# Mutations in a nanobody against a Bacillota zinc-finger protein

The target was a transcription factor zinc-finger domain-containing protein from Bacillota.

Target sequence: MVFCPFCEGQGLICKADIVGKNIQIYICEECDSMWKTPKIEKENCYGFGDFMKEIGLKGLWSELQNVERL

Starting nanobody, numbered sequentially: QVQLVESGGGLVQAGGSLRLSCAASRRIFVTHNIAWFRQAPGKEREFVAKIESRYGTTTYGDSVKGRFTISRDKGKNTVYLQMDSLKPEDTAVYYCAANGAFTSSIEEEYFKYWGQGTQVTVSS

Every structure and binding outcome below came from prediction rather than measurement.

## G100→L + Y113→K

In the nanobody's CDR3, G100 grazed target E30, C31 and D32, and Y113 hydrogen-bonded to target E30. The predicted effect on affinity was detrimental, and the starting design remained the parent sequence. No reliable complex emerged. Leucine may have crowded the interface, or lysine failed to replace the tyrosine's bond.

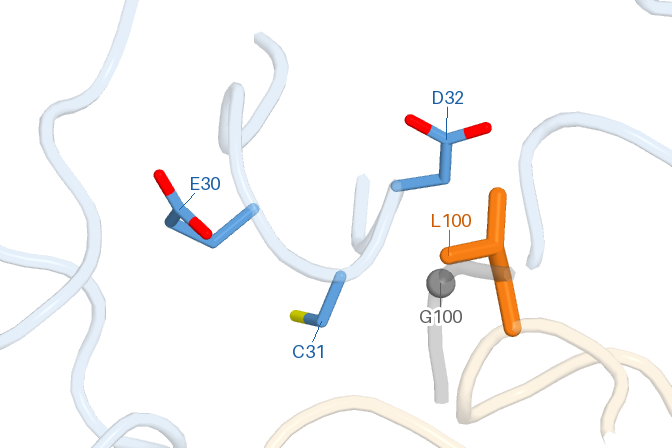
G100→L beside target E30, C31 and D32, with the old side chain gray, the new one orange and target residues blue. These views use one predicted model apiece and draw its polar contacts as dashes; the text goes by what most predictions agree on, which may be fewer bonds.

## R54→M + K112→R

R54 in CDR2 brushed target F6. K112 in CDR3 hydrogen-bonded to the backbone of target E29 and E30 and formed a salt bridge with target D32. The variant showed parity in predicted affinity and was not kept. M54 remained peripheral, while R112 preserved the lysine's interactions and added packing against target W61. Arginine probably substituted because it is also a long, positive hydrogen-bond donor.

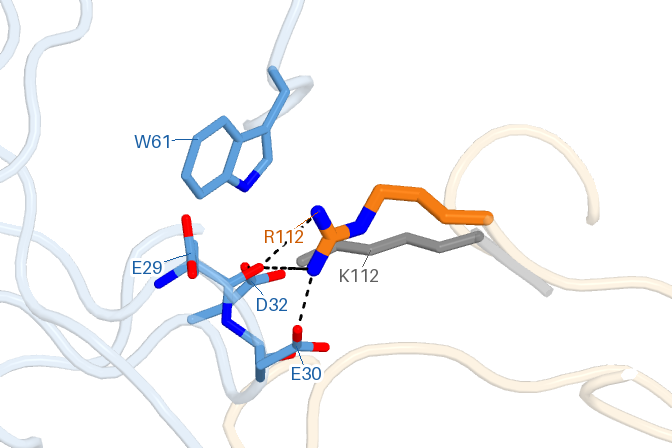
K112→R with target E29, E30, D32 and W61.

## T103→V + K112→N

Both CDR3 residues engaged target D32, T103 by a hydrogen bond and K112 by its salt bridge. The variant was expected to bind less strongly and was discarded. Its placement was uncertain, but losing both a hydroxyl and a positive charge plausibly left the aspartate without partners.

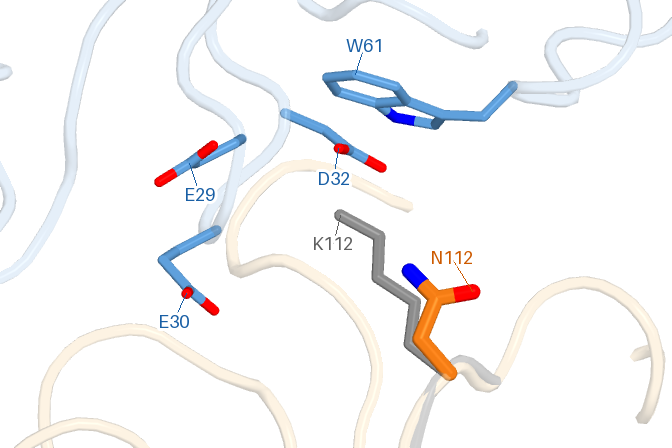
K112→N laid onto the parent's pose, with target E29, E30, D32 and W61.

## E109→Q + Y113→D

E109 in CDR3 rested against target L60, and Y113 bonded to target E30. The computed effect on affinity was unfavorable, so the parent sequence stood. No dependable contacts could be assigned, although aspartate at 113 may have been repelled by target E30.

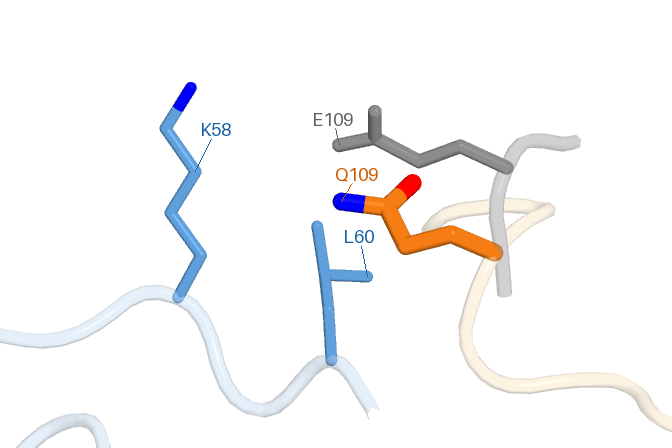
E109→Q with target K58 and L60.

## R26→F + Y110→D

R26 in CDR1 formed a salt bridge with target E8. Y110 in CDR3 lay against target K58 and L60 and hydrogen-bonded to that lysine's backbone. The variant brought a predicted loss of affinity and was dropped. Its binding mode was unresolved; a short aspartate probably could not match the tyrosine's reach.

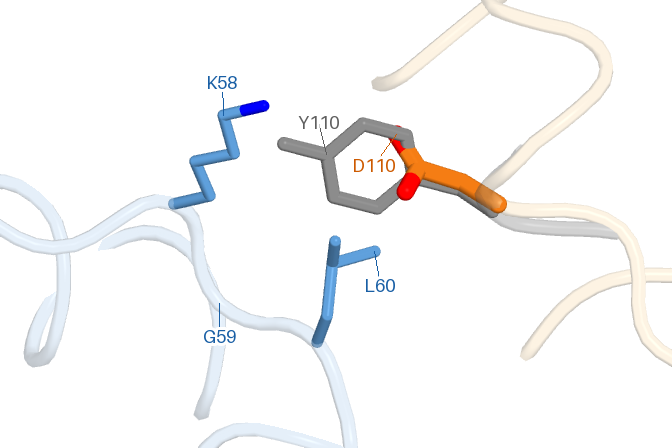
Y110→D laid onto the parent's pose, with target K58, G59 and L60.

## R26→M + F102→Y

R26 paired with target E8. F102 in CDR3 nestled against target F6, C31, D32, S33 and C45, with a backbone-to-backbone hydrogen bond to target C31. The variant was predicted to bind more weakly and was not retained. It could not be placed reliably, and either the lost charge or a poorly accommodated hydroxyl might have been responsible.

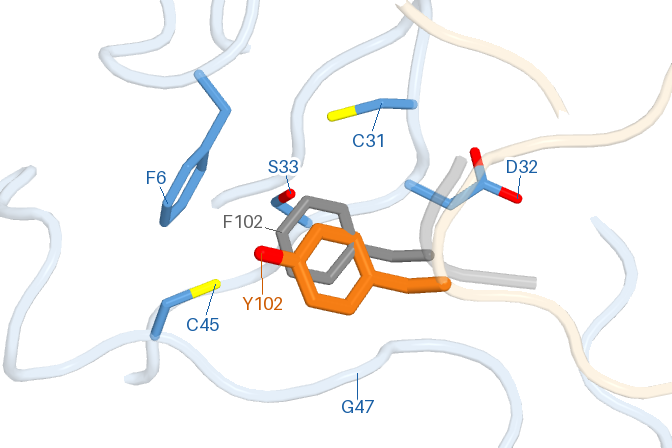
F102→Y with target F6, C31, D32, S33 and C45.

## A101→P + F102→W

In CDR3, the backbones of A101 and F102 both hydrogen-bonded to that of target C31. The modelled effect on affinity was detrimental, leaving the parent sequence unchanged. The resulting geometry was uncertain. Proline lacks an amide hydrogen and may have disturbed the backbone pairing, while tryptophan may have been too bulky.

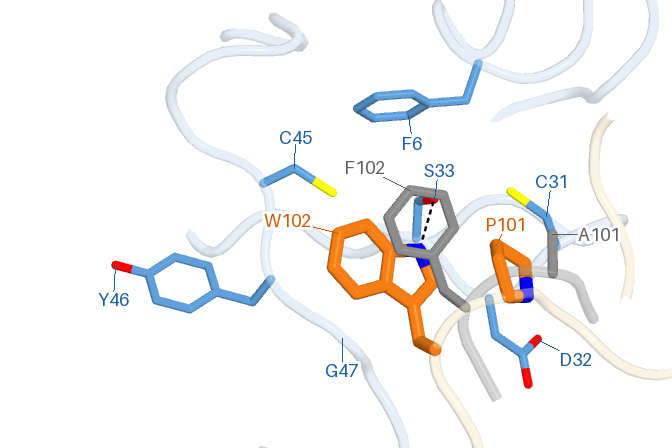
A101→P + F102→W with target F6, C31, D32, S33 and C45.

## K112→D + Y113→K

K112 and Y113 together engaged the acidic patch of target E29, E30 and D32. Predicted affinity fell, and the variant was set aside. No trustworthy complex was obtained. Aspartate at 112 was probably repelled by the patch, and moving the lysine one position along apparently did not compensate.

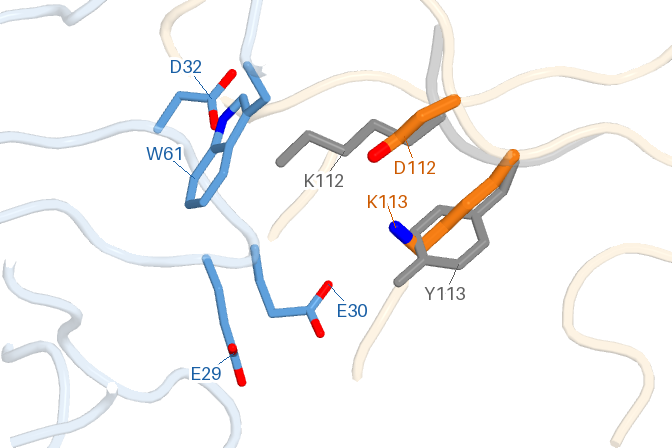
K112→D + Y113→K laid onto the parent's pose, with target E29, E30, D32 and W61.

## T31→S + T103→N

T31 in CDR1 packed against target C7 and E30, and T103 hydrogen-bonded to target D32. The variant was expected to bind more strongly and became the parent sequence. S31 kept the same packing partners, whereas N103 only skimmed target D32 and G59. These contacts did not explain the gain.

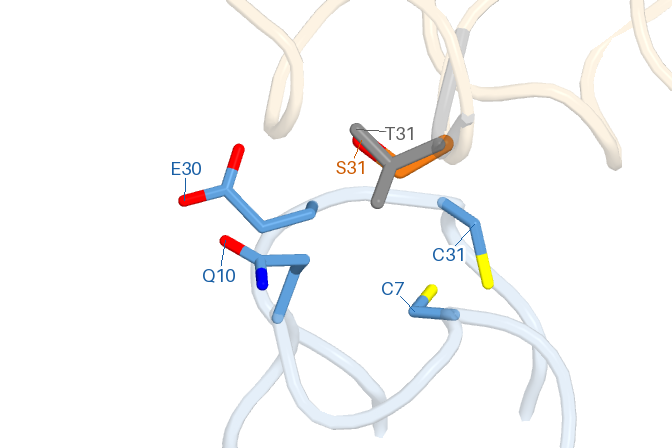
T31→S with target C7, Q10, E30 and C31.

## S31→D + R54→S

S31 sat against target C7 and E30, and R54 lightly touched target F6. The predicted effect on affinity was strongly detrimental, and neither mutation was kept. The variant had no well-defined placement. A carboxylate beside target E30 was a likely cause, perhaps compounded by removing a positive charge.

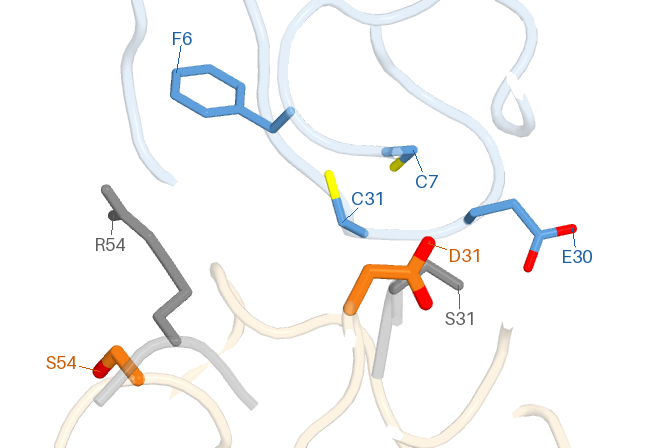
S31→D + R54→S with target F6, C7, E30 and C31.

## R26→Y + F102→N

R26 held the salt bridge to target E8, and F102 packed broadly around target F6, S33 and C45. The variant gained predicted affinity and became the parent sequence.

Y26 hydrogen-bonded to target E8 and leaned on target Q10. N102 kept the backbone bond to target C31 and both packed against and hydrogen-bonded to target S33. Elsewhere, R54 gained a hydrogen bond to target S33, while S31 lost its packing on target E30. The new polar contacts may have outweighed the lost aromatic packing, but neither mutation was tested alone.

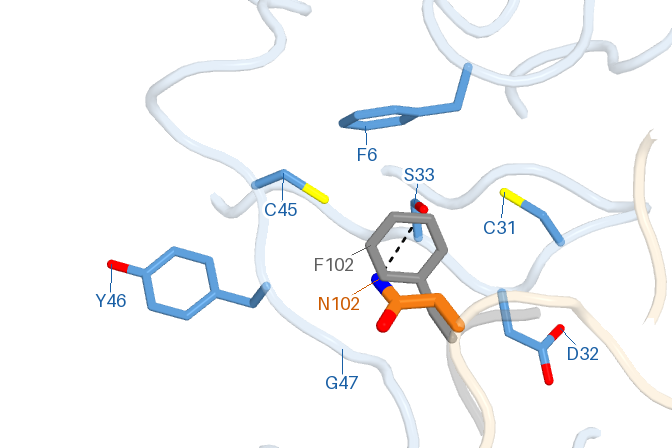
F102→N with target F6, C31, S33, C45 and Y46.

## S31→E + R54→Q

S31 contacted target C7, while R54 now rested on target F6 and bonded to target S33. The variant was predicted to bind far less strongly and was discarded. Its contacts could not be established. An acid at 31 may again have been repelled by target E30, although the loss of R54 again confounded that reading.

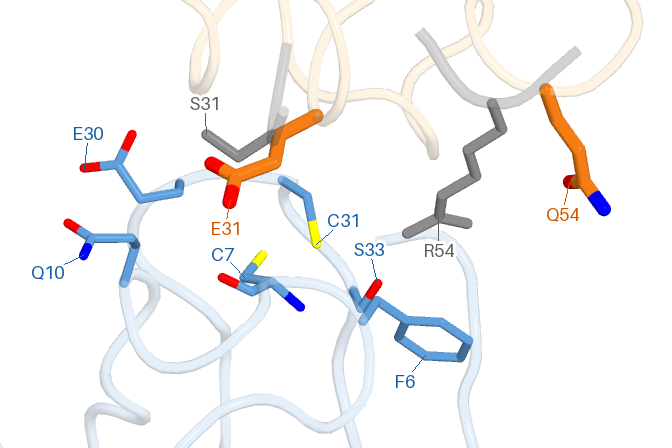
S31→E + R54→Q with target F6, C7, E30 and S33.

## E109→D + K112→I

E109 packed against target L60 and now formed a salt bridge with target K58, while K112 engaged the target's acidic patch. The computed effect on affinity was severely unfavorable, so the parent sequence stood. No credible arrangement emerged. Isoleucine's side chain cannot donate hydrogen bonds, and the shorter aspartate may have fallen short of target K58.

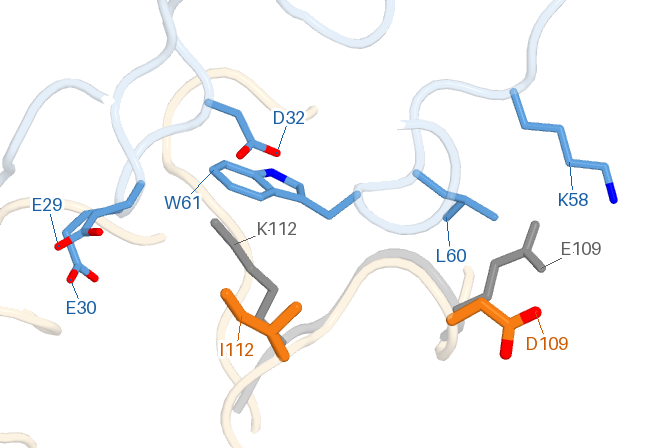
E109→D + K112→I with target E29, E30, D32, K58 and L60.

## Y110→R + K112→R

Y110 covered target K58, G59 and L60, and K112 bonded to target E29, E30 and D32. Predicted affinity was about level, and the variant was not adopted.

R110 retained the bond to the backbone of target K58 and packed against target G49 and G59, but approached the like charge of target K53. R112 bonded to the backbone of target E29 and touched target W61, without a salt bridge. E109 also lost its salt bridge, while S31 regained target E30 and N103 bonded to target D32. Gains and losses apparently balanced.

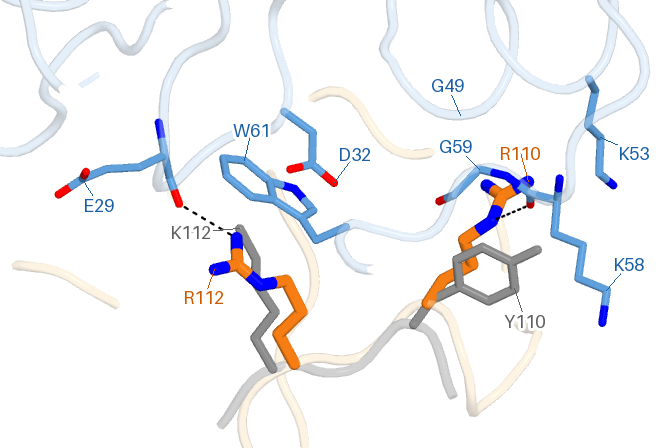
Y110→R + K112→R with target E29, G49, K53, K58, G59 and W61.

## R27→K + N103→T

R27 in CDR1 packed against target Q10 and E30, forming a salt bridge with the latter, and N103 grazed target C31 and D32. The variant was expected to bind more strongly and became the parent sequence. K27 reproduced the arginine's contacts, the restored T103 stayed marginal, and Y110 lost its packing on target G59. None of this accounted for the improvement.

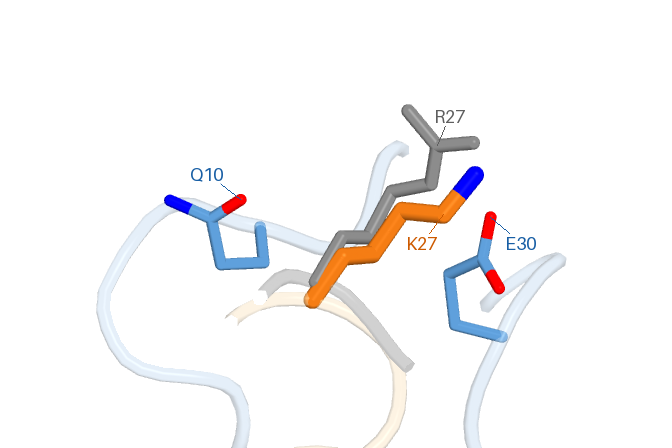
R27→K with target Q10 and E30.

## Y26→V + Y113→T

In this parent sequence, Y26 rested on target Q10 and Y113 hydrogen-bonded to target E30. The modelled effect on affinity was strongly detrimental, and the variant was dropped. V26 still reached target Q10, but T113 made no stable contact and K112 lost its bond to the backbone of target E29. This suggested that shortening residue 113 loosened the hold on the acidic patch, although V26 may have contributed.

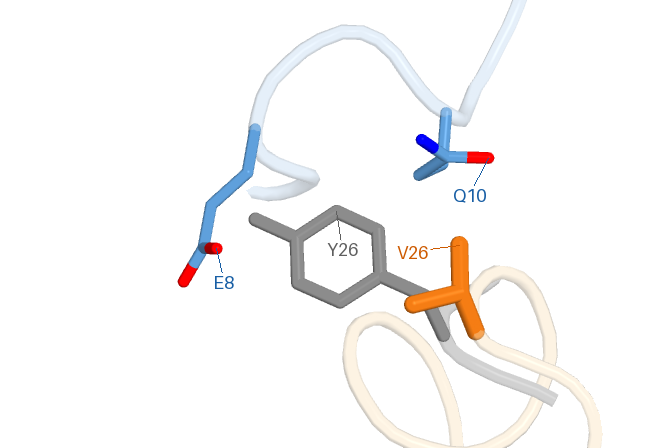
Y26→V with target E8 and Q10.

## Y26→N + K112→H

Y26 lay against target Q10, and K112 bonded to the backbone of target E29 and paired with target D32. The variant showed a large predicted loss of affinity and was not kept. Its orientation remained uncertain. Histidine, shorter and mostly neutral, probably replaced lysine poorly, and asparagine offered less packing surface than tyrosine.

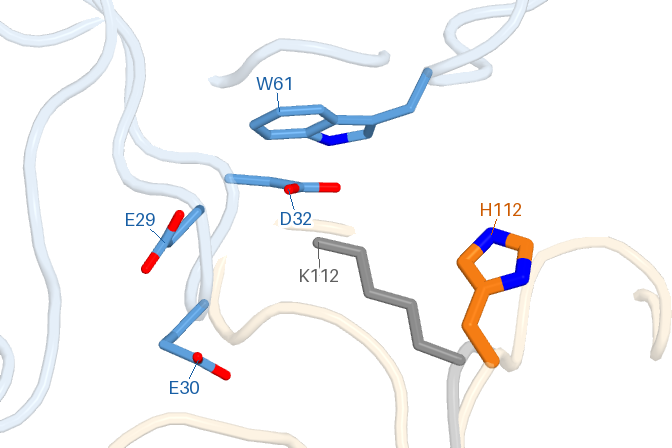
K112→H laid onto the parent's pose, with target E29, E30, D32 and W61.

## R26→Y + R27→K + T31→S + F102→N

The best design carried these four mutations. It was predicted to bind far more strongly than the starting nanobody, with moderate confidence in the modelled interface.

Final sequence: QVQLVESGGGLVQAGGSLRLSCAASYKIFVSHNIAWFRQAPGKEREFVAKIESRYGTTTYGDSVKGRFTISRDKGKNTVYLQMDSLKPEDTAVYYCAANGANTSSIEEEYFKYWGQGTQVTVSS

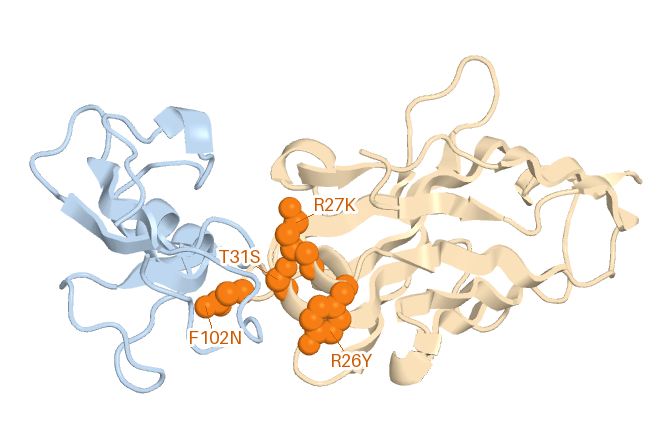
The final complex, with the target pale blue, the nanobody pale orange and side chains that differ from the start as orange spheres.

The predictions favored positive charges and hydrogen-bond donors facing target E29, E30 and D32: lysine at 27, histidine at 32 (never varied), lysine or arginine at 112, and tyrosine at 113. Nanobody residues 101 and 102 paired with the backbone of target C31. N102 also bonded to the backbone of target Y46 and, together with R54, to target S33. On one flank, Y26, V30 and S31 supplied uncharged packing around target C7, E8 and Q10. On the other, acidic E109 and long, hydrogen-bonding Y110 met target K58 and L60.

Because mutations came in pairs, individual preferences remained inferences. The predictions favored avoiding acids at 31, 110, 112 and 113, neutral residues at 112, replacement of Y113, bulk at 100, proline at 101 and aromatics larger than phenylalanine at 102.